User: My target is a DNA-binding protein from the Terrabacteria group, possibly just one domain of it, and my binder is a nanobody. How does the starting design sit?

Target: MGAFERPLTCKQISERTGGAISAEAVRSFCHRGPRNHPLPHVRTGRSGKYIHIRPSVFDAWYEEEERRIAG

Starting nanobody: QVQLVESGGGLVQAGDSLRLSCAASGRSFNGYTYAWFRQAPGKEREFVAAIRVFLDRTYYADSVRGRFTISKDNAKNTVNLRMNSLKSEDTAIYYCAARSLLNLRSLYDENNYNYWGQGTQVTVSS

Expert: With each chain numbered sequentially, the nanobody's CDR1 meets target T17 and G18. In CDR2, F54 and L55 lie against the helix bearing target F58 and Y62, while R52 and R57 form salt bridges with target E66 and E63. CDR3 contributes L101, L102 and L104 around target I21, Y62 and I69. All structures and changes in binding here are computed, not measured.

User: With that design as the reference, what does S28L/G31T/F54Y do to the nanobody?

Expert: Predicted binding is reduced, and no reliable pose emerges. G31 had a backbone hydrogen bond with target T17, and F54 lay against target F58 and Y62. Added bulk or a hydroxyl might disturb either spot.

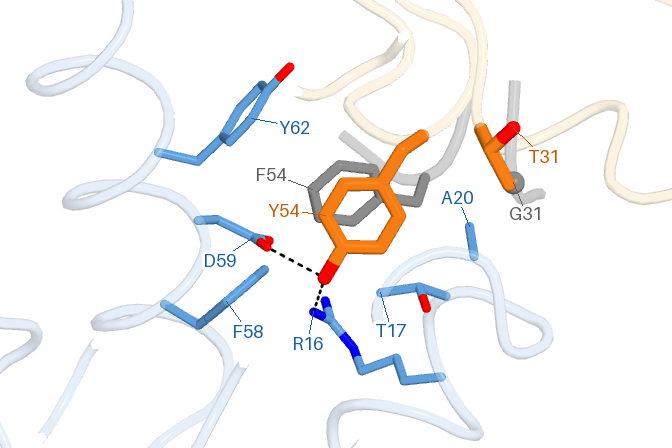
F54Y and G31T near target T17, F58 and Y62, with old side chains gray, new ones orange and target residues blue. Throughout, dashed lines are the polar contacts of just the one model drawn; the description keeps to bonds found in a majority of the models.

User: And R52Q/L101R?

Expert: It comes out behind in the prediction, without a dependable pose. Glutamine cannot keep the salt bridge to target E66, and arginine brings charge where leucine met target I21 and Y62.

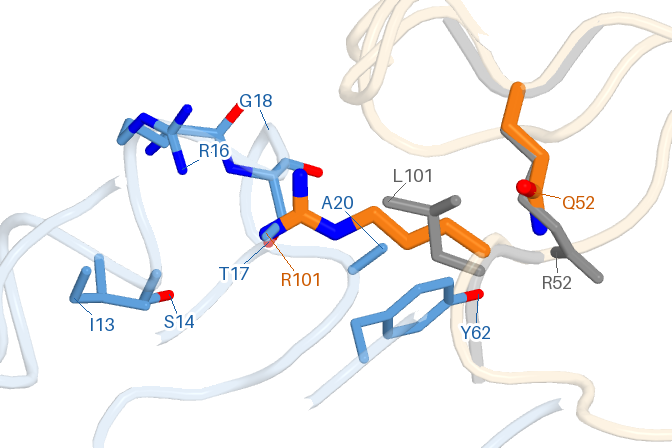
L101R and R52Q near target T17 and Y62, overlaid on the reference pose.

User: What about S28F/S100K/L107I?

Expert: Predicted affinity is lower, and the placement is uncertain. Only S28, against target G18, had a substantial contact, so the old contacts explain little.

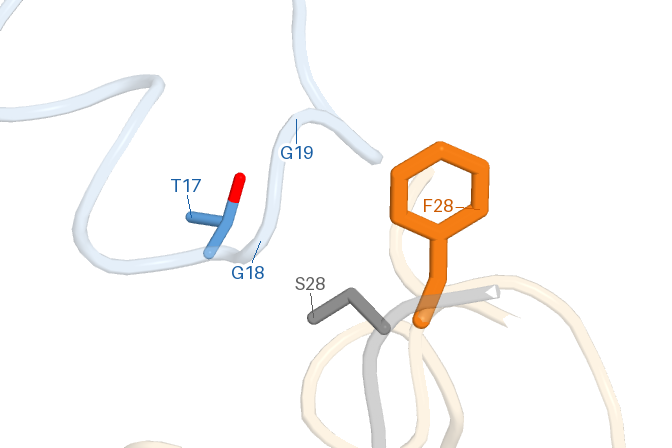
S28F beside target T17, G18 and G19.

User: How does L55M/L101V fare?

Expert: Predicted binding is much stronger, making this the reference. M55 keeps target D59 and E63 but leaves Y62. V101 leaves target T17 while retaining I21 and the backbone hydrogen bond to Y62. Binder N30 and F54 gain hydrogen bonds with target R16, so the pair may let the loops settle differently.

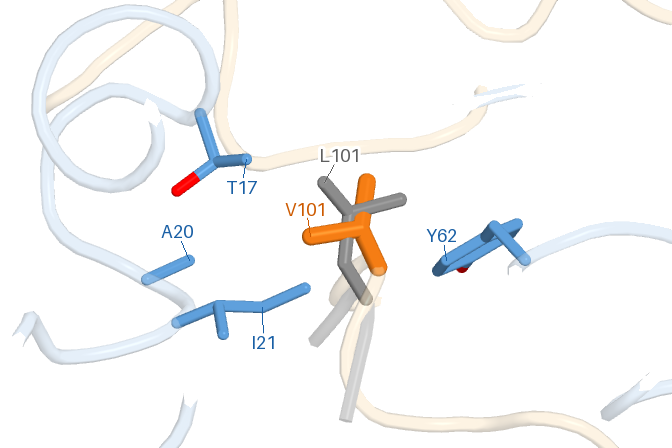
L101V among target T17, I21 and Y62.

User: Next is N30W/R52N/M55Y.

Expert: This is expected to be a far weaker binder, with no trustworthy pose. It removes the side chains that bonded to target R16 and E66, and adds a ring where flexible methionine lay.

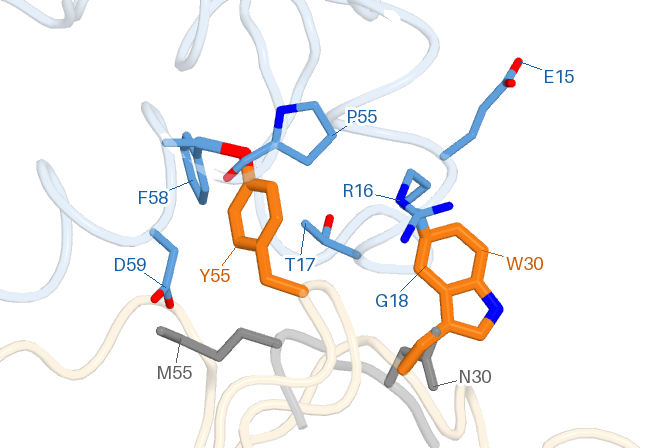
M55Y and N30W near target R16, T17 and D59.

User: What happens with N30E/R52A/F54L?

Expert: Predicted affinity drops sharply, and the pose is unresolved. The salt bridge to target E66 is again impossible, and leucine lacks the flat ring that spanned target R16, T17, F58 and Y62.

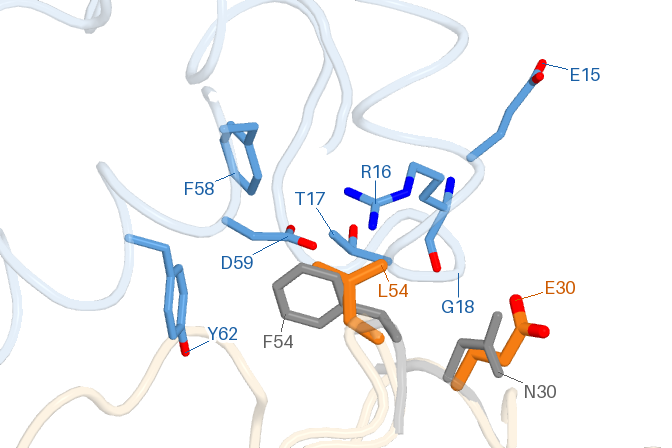
F54L and N30E near target R16, F58 and Y62, overlaid on the reference pose.

User: And F54L/M55Y?

Expert: It falls far behind in the prediction, with no clear placement. N30 and R52 are intact, so altering these neighbors along the target's F58 to E63 stretch is enough, though their shares cannot be separated.

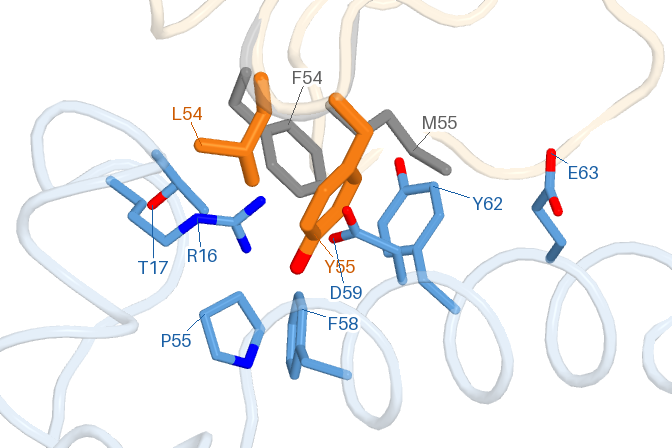
F54L and M55Y near target F58, D59 and Y62, overlaid on the reference pose.

User: What of N30S/F54T/L107F?

Expert: Predicted binding is greatly reduced, and no convincing complex forms. L107 only grazed target E66, so likelier causes are shortening N30 beside target R16 and losing the ring against target F58 and Y62.

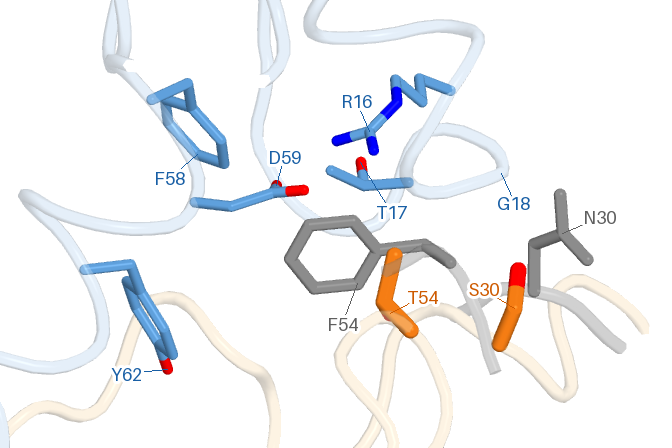
F54T and N30S near target R16, F58 and Y62.

User: How about S28T/M55L/L104F?

Expert: Predicted binding is much weaker. T28 bonds to the backbone of target G18, L55 regains target Y62, and F104 adds target E65. However, hydrogen bonds from binder F54 to target R16 and binder Y59 to target E63 disappear, perhaps outweighing those gains.

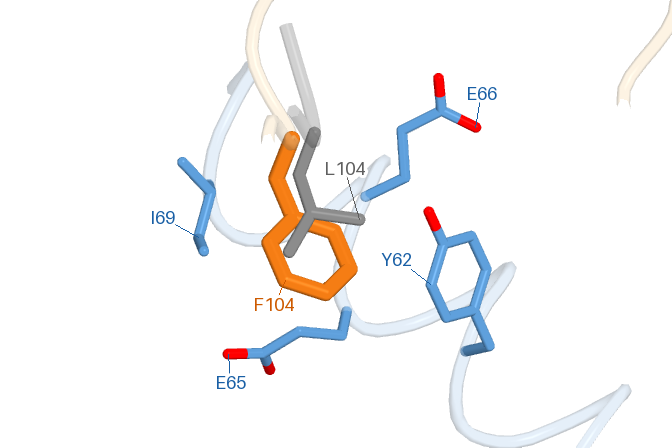
L104F beside target Y62, E65, E66 and I69.

User: What does N30G/T58K do?

Expert: Predicted affinity is lower. Glycine loses the hydrogen bond to target R16's backbone. Binder position 58 makes no lasting contact either way, which points to N30G as the likelier cause.

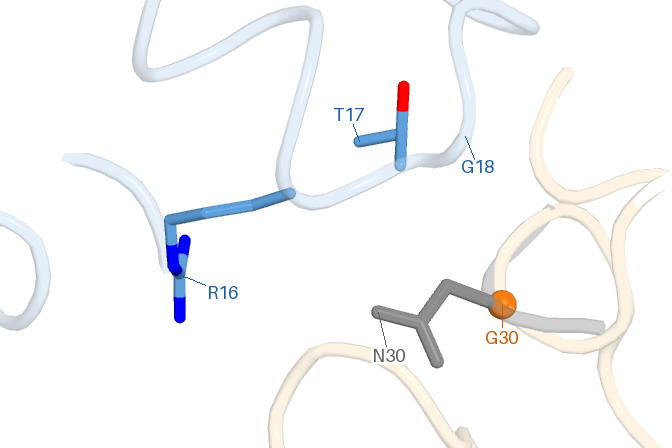
N30G beside target R16, T17 and G18.

User: And S28T/N30H/L104F?

Expert: Predicted binding is essentially unchanged, so the reference stays. H30 touches target T17 without bonding to R16, T28 makes only light contact, and F104 again adds target E65. Comparison with S28T/M55L/L104F suggests that methionine suits position 55 better than leucine, though position 30 also differs.

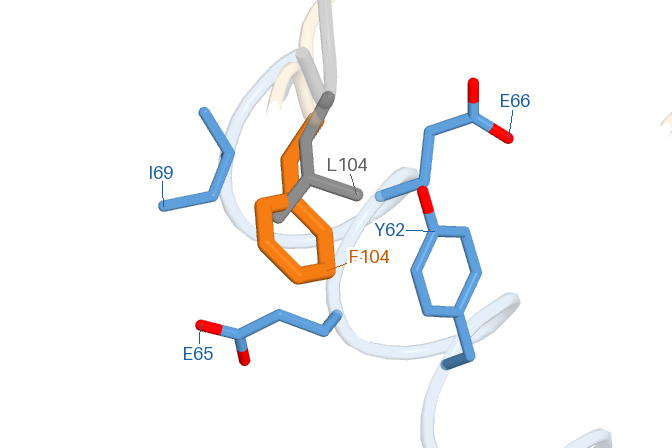
L104F against target Y62, E65, E66 and I69.

User: Next, N30Q/F54H/R105Q.

Expert: The prediction puts it far behind, without a settled pose. Glutamine lengthens the side chain that bonded to target R16, and histidine may be too polar for target F58 and Y62. R105 was peripheral.

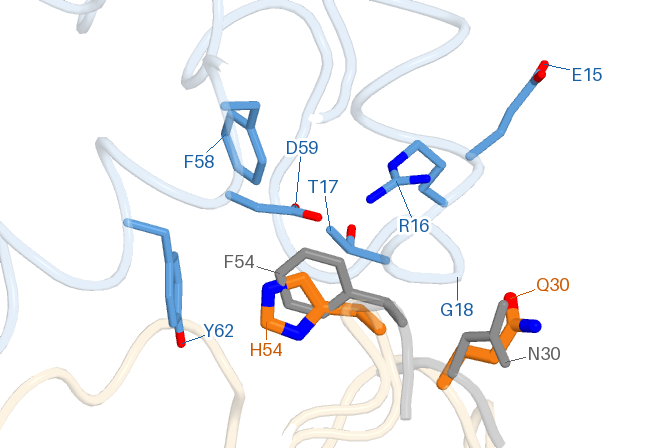
F54H and N30Q near target R16, F58 and Y62.

User: What about G31A/L104F/R105V?

Expert: Predicted binding is improved, and this becomes the reference. F104 now reaches target F29 and W61 as well as Y62, E65, E66 and I69, plausibly filling an aromatic pocket. A31 loses the backbone bond to target T17, V105 skims target E66, and binder L102 loosens from target I21. L104F brought no overall gain earlier, so its partners may matter.

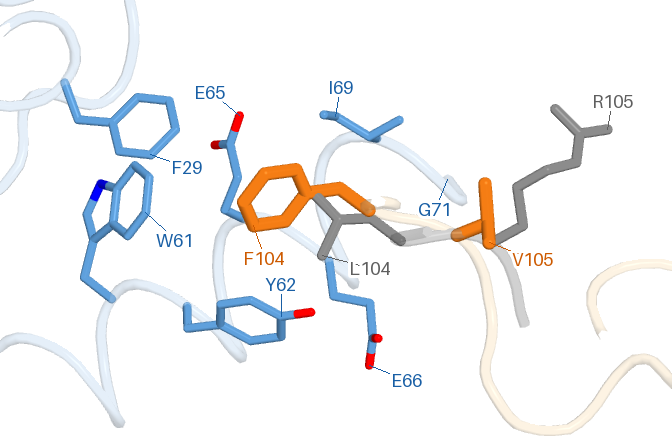
L104F and R105V near target F29, W61, Y62 and E66.

User: How does N30L/M55Y/F104K do?

Expert: A much weaker binder is expected, with no credible pose. Leucine's side chain cannot bond to target R16, tyrosine adds bulk by target D59, and lysine would put charge into the aromatic pocket.

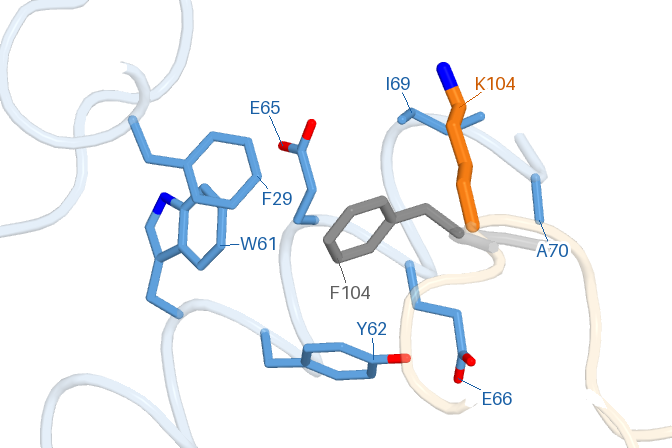
F104K near target F29, W61 and Y62, overlaid on the reference pose.

User: And S100N/L102A/L107V?

Expert: It comes out ahead in the prediction and is the new reference. All three positions only brush the target, before and after. Binder Y59 loses its bond to target E63 and binder V101 leaves target I21, so contacts do not explain the gain.

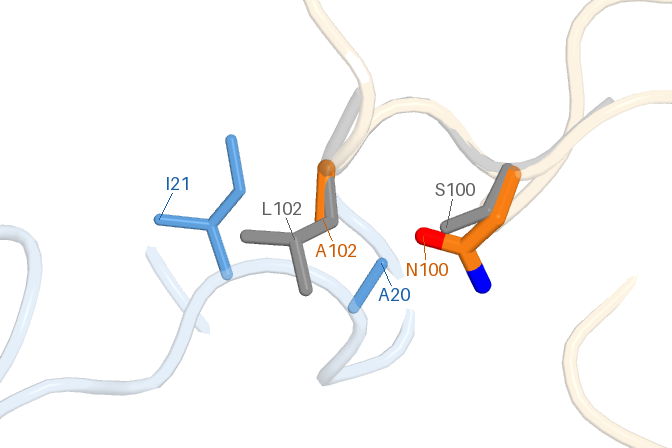
L102A and S100N beside target A20 and I21.

User: What happens with R52M/F54K/R57P?

Expert: Predicted affinity is far lower, and the pose is undetermined. The arginines paired with target E66 and E63 are gone, as is the ring against target F58 and Y62.

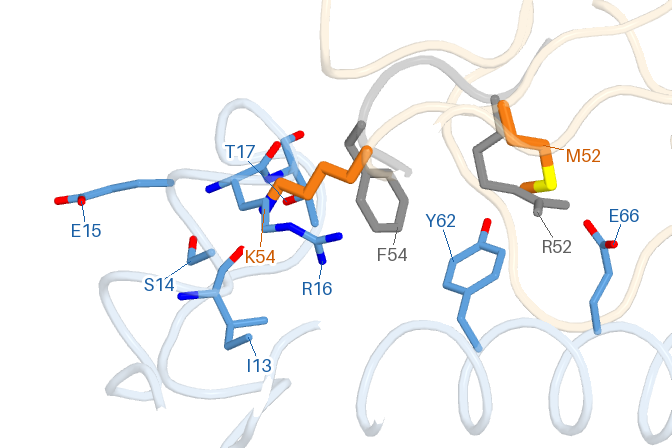
F54K and R52M near target R16, Y62 and E66, overlaid on the reference pose.

User: What about R99L/N103K/V105R?

Expert: Predicted binding is stronger, so this takes over as the reference. L99 gives up a salt bridge to target E66, K103 makes no lasting contact, and the restored R105 grazes target E66 and I69. Binder A102 gains target A20 and F104 gains target I21, so CDR3 may seat better.

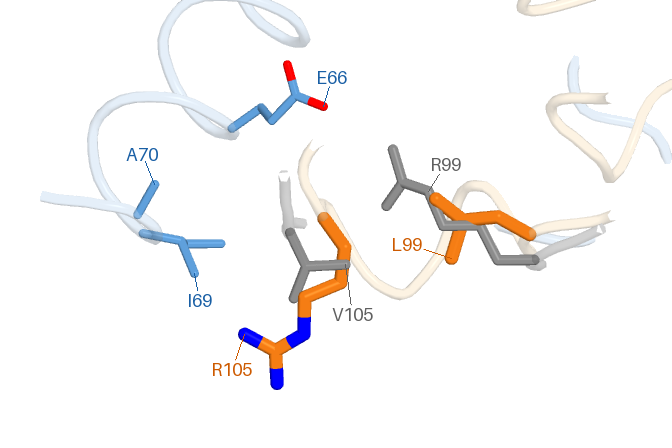
V105R and R99L near target E66, I69 and A70.

User: And S28R/Y59I/V101T?

Expert: Predicted binding is reduced. R28 bonds to target G18's backbone, and T101 adds target A20 while keeping Y62. But I59 cannot make the hydrogen bond to target E63 that tyrosine had regained. That loss, or threonine's polarity, may be responsible.

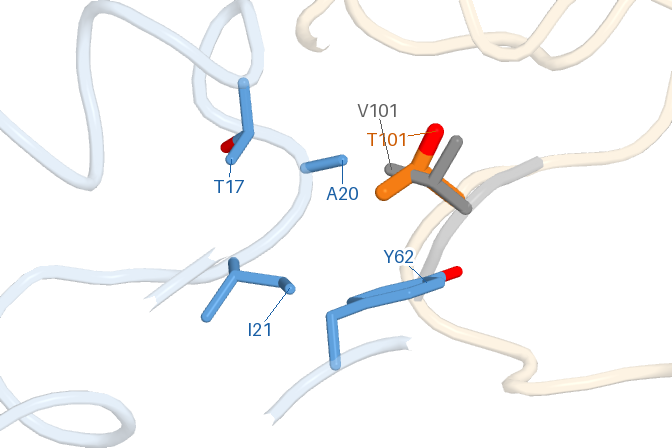
V101T near target A20, I21 and Y62.

User: How does N30I/R57Y/S106A fare?

Expert: It lands far behind in the prediction. I30 trades the bond to target R16 for contact with T17 and G18. Y57 touches target E63 without a salt bridge, although binder R52 picks one up, and A106 remains marginal. Nonpolar contact seems a poor substitute for those polar links.

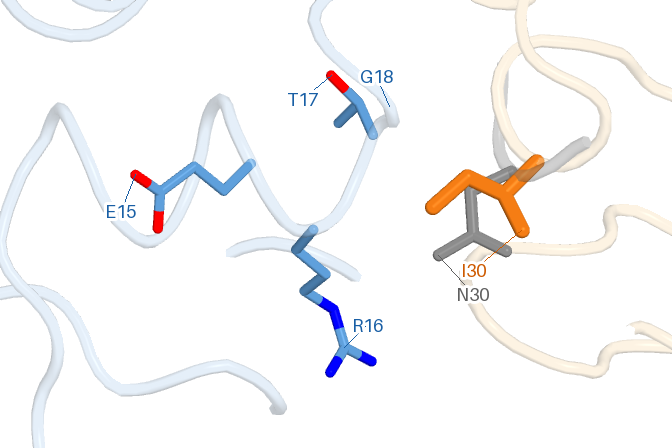
N30I beside target R16, T17 and G18.

User: Which design is best overall, and what does this target want?

Expert: The best is the reference reached with R99L/N103K/V105R. It has a confidently modelled interface and far stronger predicted binding than the start, and carries G31A/L55M/R99L/S100N/L101V/L102A/N103K/L104F/L107V.

Final nanobody: QVQLVESGGGLVQAGDSLRLSCAASGRSFNAYTYAWFRQAPGKEREFVAAIRVFMDRTYYADSVRGRFTISKDNAKNTVNLRMNSLKSEDTAIYYCAALNVAKFRSVYDENNYNYWGQGTQVTVSS

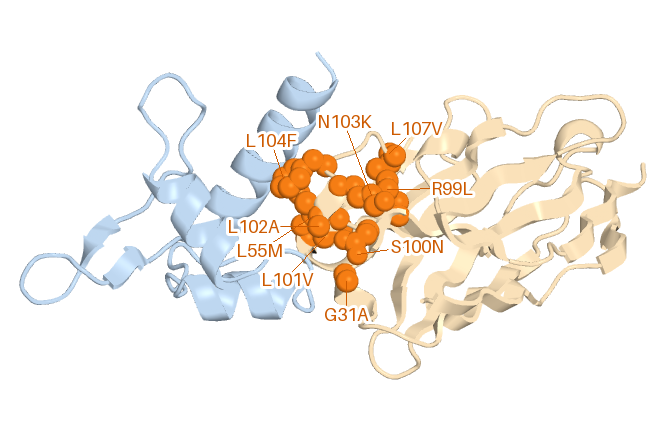
The final complex, with the target pale blue, the binder pale orange and side chains that differ from the start as orange spheres.

The predictions favor a hydrophobic center around target Y62: binder F54 reaching target R16 and F58, flexible M55 along target D59 and E63, compact V101 with its backbone bonded to Y62, and F104 among target I21, F29, W61 and I69. Around it, they favor binder R52 and R57 paired with target E66 and E63, Y59 donating a hydrogen bond to E63, and N30 bonding to target R16's backbone.

They argue against replacing F54 or either CDR2 arginine, putting tyrosine at binder position 55, or adding charge at 101 or 104. Since substitutions always came in groups, these preferences are inferences about each position.